Client: One aspartate in a loop of my target, a cupin domain-containing protein from Thalassobaculum sp., meets both an arginine and a serine of my nanobody. What else shapes this site?

The target: MTTTPERGQSIPDASHLYEVERRARHLERPGFRITELQLSPDQTVPWHSHTHVGDTFYVLDGRMRLFLQAPKESVELGPGESYAVAPGRPHLVTNAGDASLTFLVLQGVGQYDYVPLVSRA

The starting nanobody: QVQLVESGGGLVQPGGSLRLSCAASGFTLSDAISSWVRQAPGEGFEWVSSIGRSGRVNDGDSAKGRFTTSRDDAKNTLYLQMSNLQPEDTGVYYCATVYRDSSGTLDDSWGQGTQVTVSS

Predicted starting complex, target first:
């Protein structure tokens, strides 16, 4: 099943492709999504890439081992640690521990702006 | 020394079938998480399927209803049975595994791939 973005467009949903212990959608806006996932030691987010959005993983509990290609890389993350995956880069999310892995996936793009405050001196 | 060798690719007509094999050595496949991943000419990688340590299979959208992933633990070999092949299935098919190395750290390995060409 492909999900066609509505007016204001959202990131397509891939939840039908793999099983997890728990999934919670914390935020979805056009072009940005925050999802919480919980994986058992045998569950993964399968090998995939995204054409236009990046994934940032932020571990809440447990240990993640993240595998990437183009180029080949692996990263292990514990609670409070994060790793950002650029658009187009294939990656696989695995649970490196014996207990459940809980993490956030921050997906999207957006232009950053920073408007300095006027000095009060 | 960890090694994965894919085989079974070839030229087939649309509607045809192939069985791909991935022979593993240096680790036990039933202790690993394994995937089939493919790459069409000029395209990025596409996940085809995965099989977990328990033997549970998850299929990508391209595989559902046409491809079957299995593992023969006695032969330490991963299989992809493909049916009703179409030109869009043309590409190099890789097996990719995640296993624990001798230090207990998860590591991945990819084979060299086997070519599948579907054309009339």
């Amino acid at each position: 099943m492909t999900t066609t973005p509505e007016r204001g467009q959202s990131i397509p949903d891939a939840s039908h492709l793999y099983e997890v212990e728990r999934r919670a959608r914390h935020l979805e806006r056009p072009g940005f999504r925050i999802t919480e996932l919980q994986l058992s030691p045998d569950q993964t987010v399968p090998w995939h890439s995204h054409t236009h959005v990046g994934d940032t993983f932020y571990v809440l509990d447990g240990r993640m081992r993240l595998f990437l290609q183009a180029p080949k890389e692996s990263v292990e993350l514990g609670p409070g640690e994060s790793y950002a995956v650029a658009p187009g880069r294939p990656h696989l999310v695995t649970n490196a521990g014996d207990a459940s892995l809980t993490f956030l996936v921050l997906q999207g793009v957006g232009q950053y702006d920073y408007v300095p405050l006027v000095s009060r001196a | 020394q960890v090694q994965l060798v894919e085989s079974g690719g070839g030229l087939v007509q649309p509607g045809g079938s192939l069985r791909l094999s991935c022979a593993a050595s240096g680790f036990t496949l039933s202790d690993a998480i394994s995937s089939w991943v493919r790459q069409a000419p000029g395209e990025g990688f596409e996940w085809v399927s995965s099989i977990g340590r328990s033997g549970r299979v998850n299929d990508g959208d391209s595989a559902k209803g046409r491809f079957t992933t299995s593992r023969d633990d006695a032969k330490n070999t991963l299989y992809l049975q493909m049916s009703n092949l179409q030109p869009e299935d043309t590409g190099v098919y890789y097996c990719a595994t995640v296993y624990r190395d001798s230090s207990g750290t998860l590591d991945d390995s990819w084979g060299q791939g086997t070519q599948v060409t579907v054309s009339s």

Consultant: That aspartate is D42. CDR2 also reaches the target's E19, while CDR3 lies over its R65, F67 and T94. Numbering runs sequentially along each chain. All structures and binding effects here are computed, not measured.

Client: In the binder's CDR3, V98 rests against the target's F67 and T94, and D107 grazes F67. Does V98→A + D107→H leave affinity intact?

Consultant: No, predicted affinity drops sharply, and no reliable complex emerges. Alanine may leave a gap against F67, but neither swap is isolated.

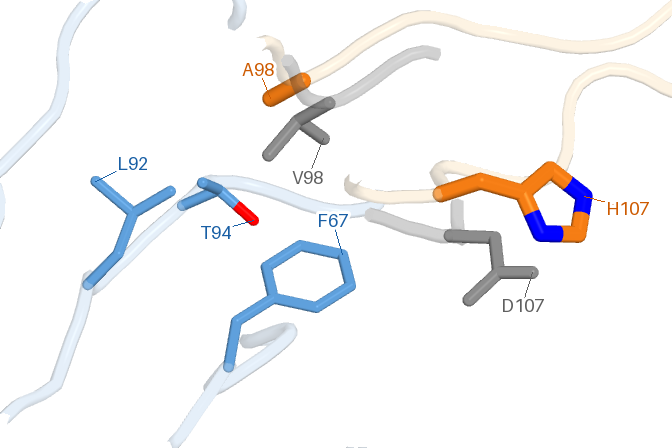
V98→A + D107→H by F67, L92 and T94, with old side chains gray, new ones orange and target residues blue. Dashes in these pictures mark polar contacts in a single prediction; the text counts only contacts that most of the models share.

Client: In CDR2, S50 brushes the target's P46, while R53 forms a salt bridge with D42 and hydrogen-bonds to it and P41's backbone. Does S50→G + R53→L bind more tightly or more loosely?

Consultant: Much more loosely, by prediction. G50 has no lasting contact and L53 only skims D42. Leucine cannot pair with a carboxylate, which probably contributes.

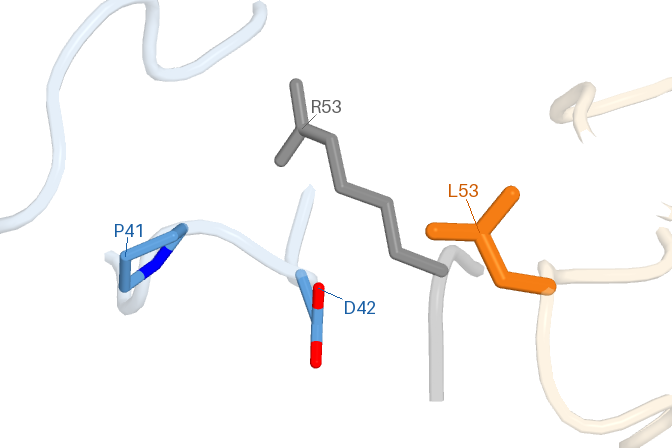
R53→L beside the target's P41 and D42.

Client: CDR3's R100 hydrogen-bonds to the target's A96 backbone. With S50→G + R100→L, would binding suffer?

Consultant: Yes, modelled binding suffers badly, and the binder's placement becomes uncertain. Leucine's side chain donates no hydrogen bond, though G50 could also be responsible.

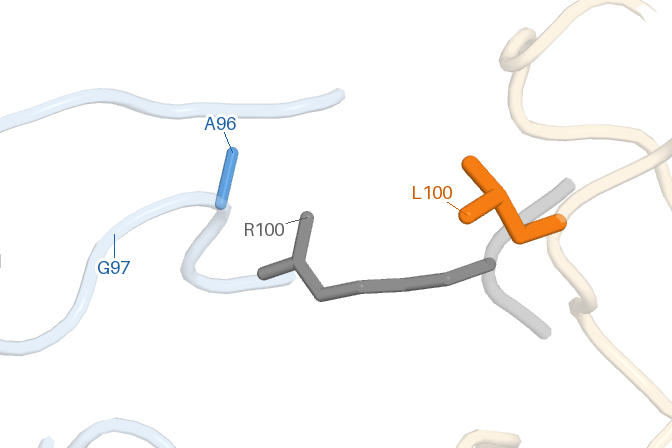
R100→L near the target's A96 and G97.

Client: Is R53→K + R100→P, replacing the arginines at the target's D42 and A96, worth pursuing?

Consultant: No, it is predicted to bind far worse, without a dependable pose. Lysine keeps the charge but offers fewer hydrogen bonds, and proline constrains the loop; either might matter.

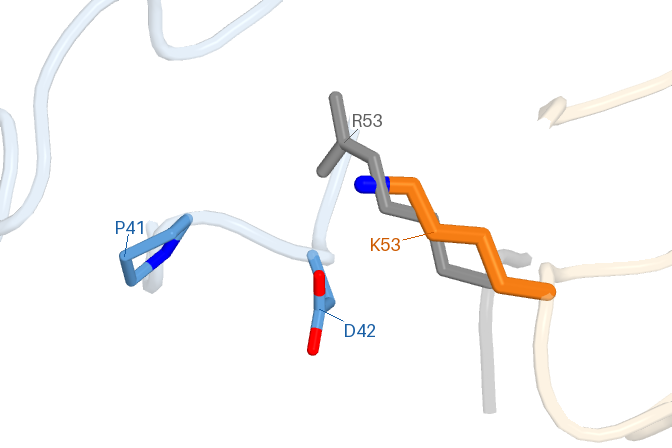
R53→K beside the target's P41 and D42.

Client: CDR2's N58 lightly touches the target's L17, Y18 and E19. Could N58→S weaken the interaction?

Consultant: Unlikely; it should stay similar in the model. Serine just grazes L17, so a small polar residue seems sufficient. The start remains the current lead.

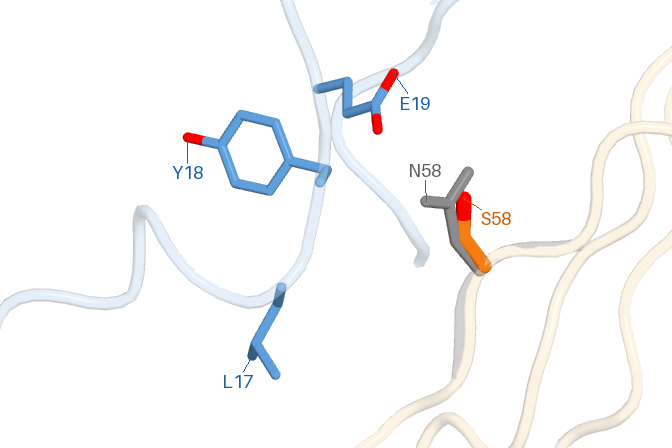
N58→S near the target's L17, Y18 and E19.

Client: The binder's neighboring R56 lies against the target's E19 in a salt bridge. Should I prioritize R56→N + N58→F?

Consultant: No, predicted binding falls steeply, and no trustworthy pose remains. The step removes a charge pair and adds a bulky ring, and their effects can't be separated.

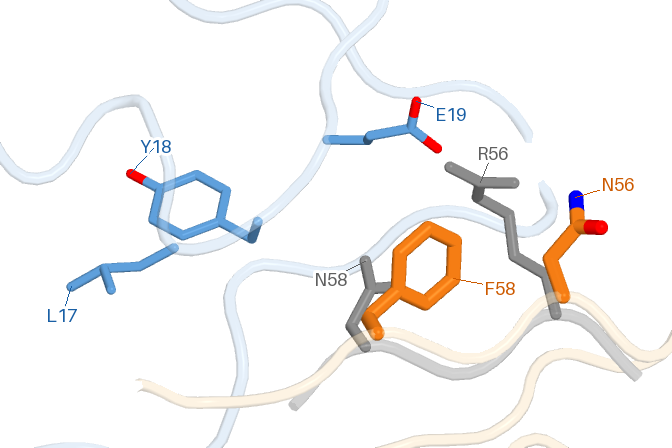
R56→N + N58→F by the target's L17, Y18 and E19.

Client: Does R53→G alone, at the target's P41 and D42, preserve affinity?

Consultant: No, computed affinity plunges and the complex is unresolved. This isolates the arginine: its charge and hydrogen bonds appear to anchor CDR2.

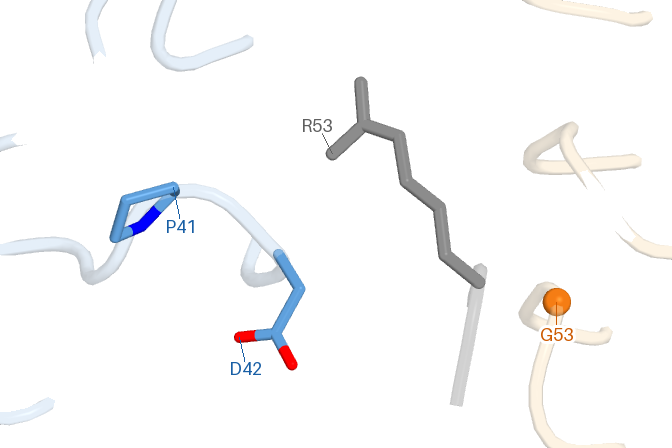
R53→G beside the target's P41 and D42.

Client: With N58→M, at that light contact with the target's L17 to E19, is binding tighter or looser?

Consultant: Far looser, in the prediction. Methionine merely brushes L17 and Y18, while the binder's R53 and R100 lose hydrogen bonds to P41, D42 and A96. Perhaps the longer, nonpolar chain unseats the binder.

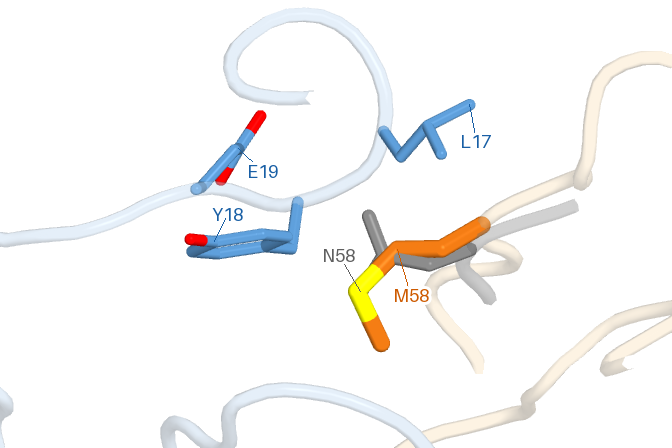
N58→M near the target's L17, Y18 and E19.

Client: CDR2's G52 and D59 only graze the target's D42 and L17, respectively. Would binding suffer with G52→K + D59→V?

Consultant: No, it is predicted to improve, making this the current lead. K52 settles against D42, while V59 still skims L17. The binder's S54 gains a backbone hydrogen bond to D42, and N58 bonds to E19. Extra positive charge plausibly suits this acidic patch, but neither swap alone earns the credit.

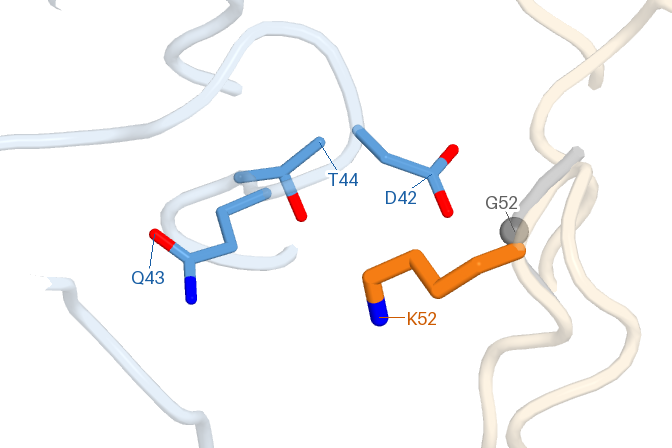
G52→K by the target's D42, Q43 and T44.

Client: With the binder's N58 now bonded to the target's E19, is N58→L worth pursuing?

Consultant: No, modelled binding is worse. Leucine leans on Y18 instead, and CDR1's I33 loses its packing against D42. The greasy contact apparently cannot replace the polar one.

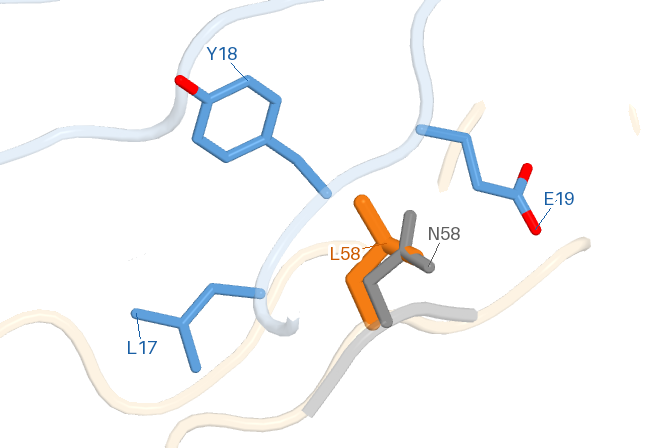
N58→L near the target's L17, Y18 and E19.

Client: CDR3's L106 covers the target's R65, F67 and A96, with a backbone hydrogen bond to R65. D108 touches F67 and holds K72 by a salt bridge and backbone hydrogen bond. Could L106→D + D108→Y weaken things?

Consultant: Yes, greatly, by prediction. Y108 spreads over the target's W47, F67, L68 and K72, bonding to L68, Q69 and K72, and the binder's D107 takes over the salt bridge. But D106 hardly reaches R65 and F67, I33 leaves D42 and T44, and R53 releases P41. Lost leucine packing or the tyrosine's bulk may outweigh the gains.

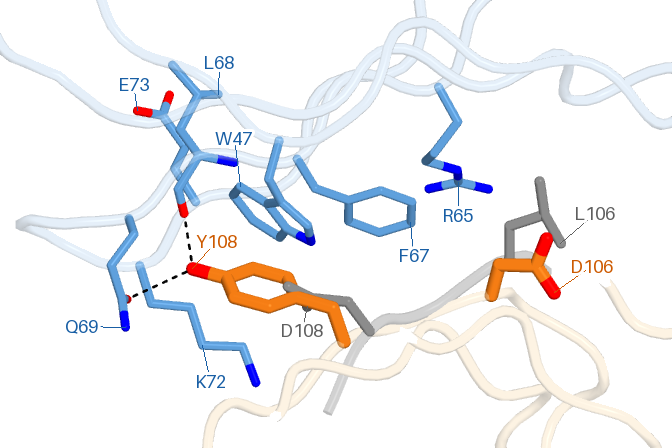
L106→D + D108→Y by the target's W47, R65, F67 and K72.

Client: Should I prioritize R56→F, at the salt bridge to the target's E19?

Consultant: No particular reason; predicted binding is about unchanged. Phenylalanine still lies against E19, suggesting that packing can do the job without the charge.

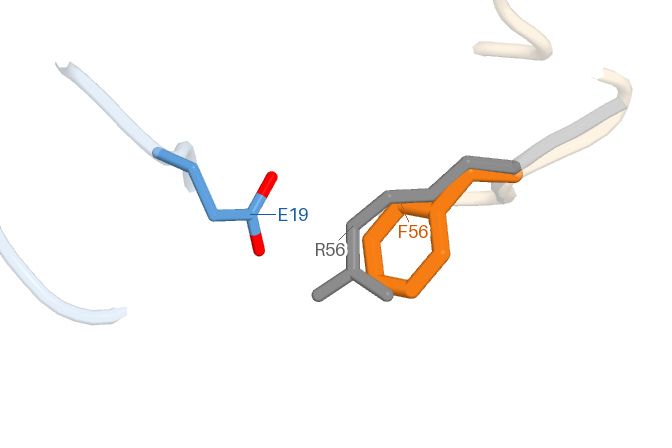
R56→F beside the target's E19.

Client: K52 rests on the target's D42 and N58 bonds to its E19. Does affinity survive K52→G + N58→L?

Consultant: No, computed affinity drops. G52 scarcely meets D42, L58 lies on Y18, and the binder's I33 slips off D42. N58→L alone also lost ground, so this says little about the lysine.

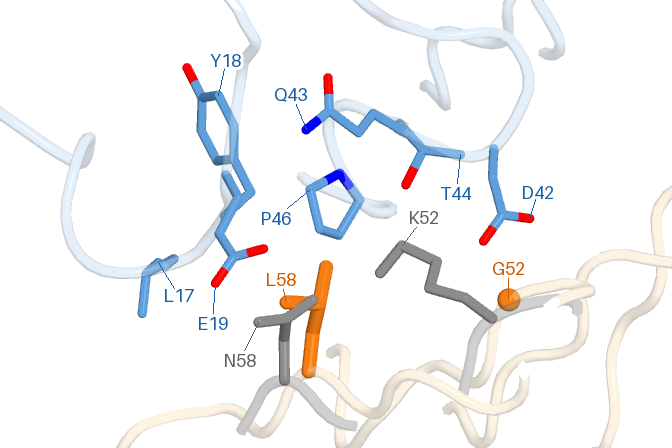
K52→G + N58→L by the target's Y18, E19 and D42.

Client: CDR2's S54 hydrogen-bonds to the target's D42, and D108 contacts F67 and K72. Is S54→H + D108→Y tighter or looser?

Consultant: Much looser in the model, with no credible pose. Histidine may crowd D42, but both steps containing Y108 fare badly, so it is suspect too.

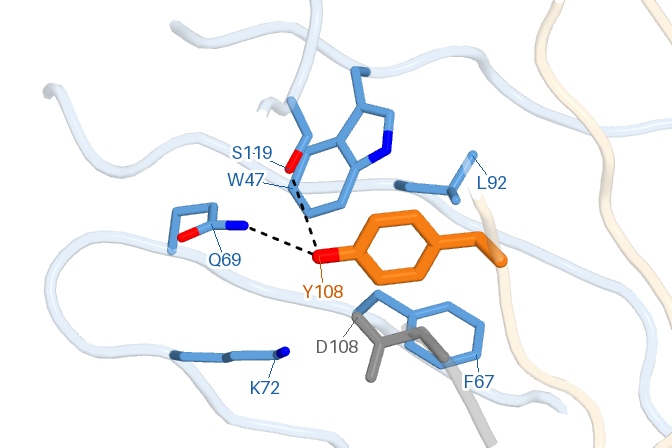
D108→Y among the target's W47, F67, Q69 and K72.

Client: If D107→M were made, where CDR3 grazes the target's F67, would binding suffer?

Consultant: No, predicted binding improves, and this becomes the current lead. Methionine only brushes R65 and F67, but the pose shifts. In the framework, F45 makes a backbone hydrogen bond with the target's V118, and E46 touches and bonds to its G8. The binder's V37 loses packing on the target's W47, D61 loses packing on H16, and D108 loses its backbone bond to K72. The gain may come from repositioning; methionine's own contacts don't explain it.

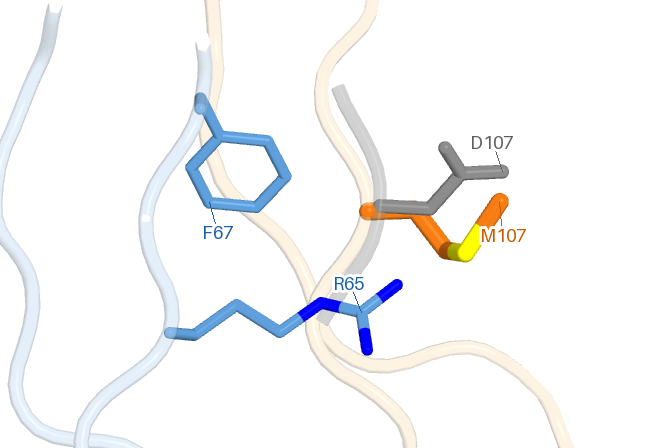
D107→M near the target's R65 and F67, with the old binder laid onto the new pose.

Client: Is K52→Y, against the target's D42, worth pursuing?

Consultant: Not for binding, which is predicted to stay level. Tyrosine covers D42, Q43 and T44 and hydrogen-bonds to T44, but the binder's E46 lets go of G8. These may cancel, and K52 stays.

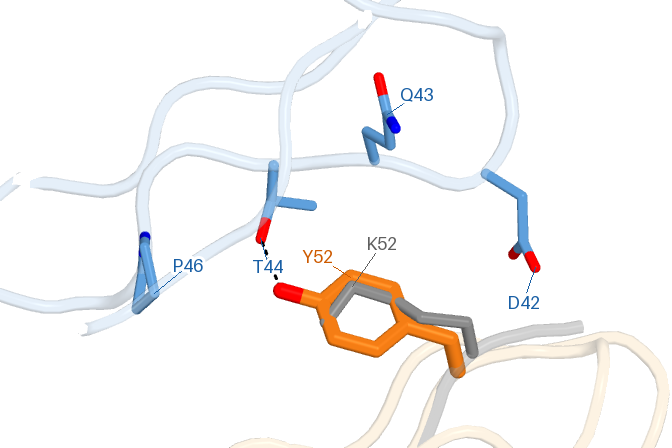
K52→Y by the target's D42, Q43 and T44.

Client: The binder's D108 now just rests on the target's F67. Could D108→E weaken the interaction?

Consultant: Yes, the model suggests it does. Glutamate touches F67 and bonds to the target's W47, and the binder's R56 and D61 gain packing on E19 and H16. However, the binder's V98 comes off F67 and its W110 off W47. The longer chain probably displaces those hydrophobic neighbors.

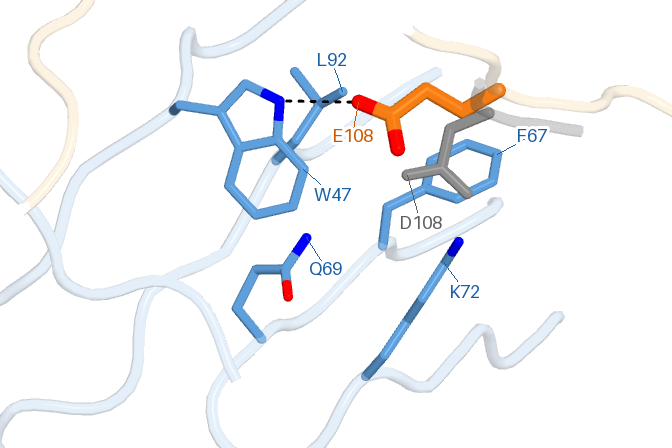
D108→E among the target's W47, F67 and Q69.

Client: Should I prioritize S54→D, where serine bonds to the target's D42 through side chain and backbone?

Consultant: No, predicted binding falls. Those bonds give way to two negative charges close together. Their repulsion likely outweighs K52's new salt bridge to the target's E19 and D61's packing on H16.

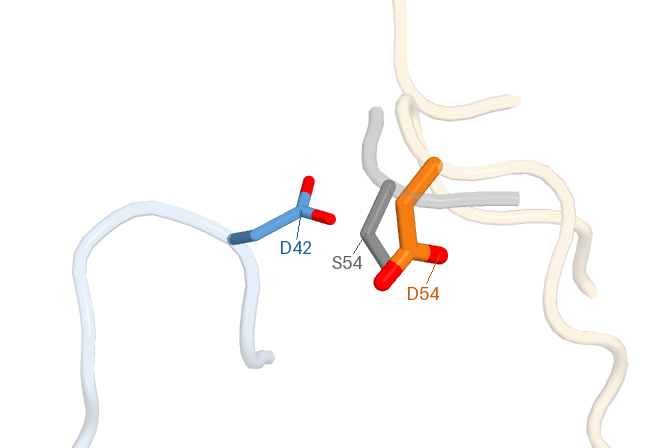
S54→D beside the target's D42.

Client: Which design comes out best?

Consultant: The one carrying G52→K + D59→V + D107→M, predicted to bind far better than the start, with a confidently modelled interface.

Its sequence: QVQLVESGGGLVQPGGSLRLSCAASGFTLSDAISSWVRQAPGEGFEWVSSIKRSGRVNVGDSAKGRFTTSRDDAKNTLYLQMSNLQPEDTGVYYCATVYRDSSGTLMDSWGQGTQVTVSS

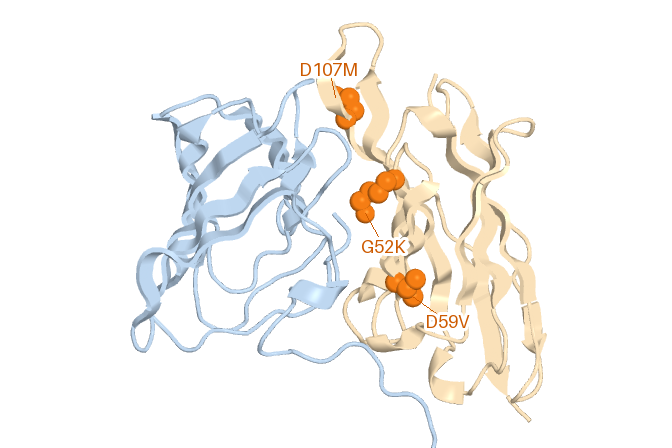
The final complex, target pale blue and binder pale orange, with side chains that differ from the start as orange spheres.

Client: So what does this target want?

Consultant: Around its D42, the predictions favor arginine at binder position 53 and a small hydrogen-bonding serine at 54, with lysine or tyrosine at 52. Near its E19, they favor a small polar residue at 58, while 56 accepts arginine or phenylalanine.

Along the target's R65, F67, T94 and A96, they favor methionine at 107, aspartate at 108, and keeping V98, R100 and L106, though those were only changed alongside other swaps. The framework contributes too: in the final model, the binder's E43 and E46 pair with the target's R7, and its F45 and W47 make backbone bonds with V118 and P116.

They disfavor removing R53, placing an acid at 54, putting large hydrophobic residues at 58, and enlarging the side chain at 108.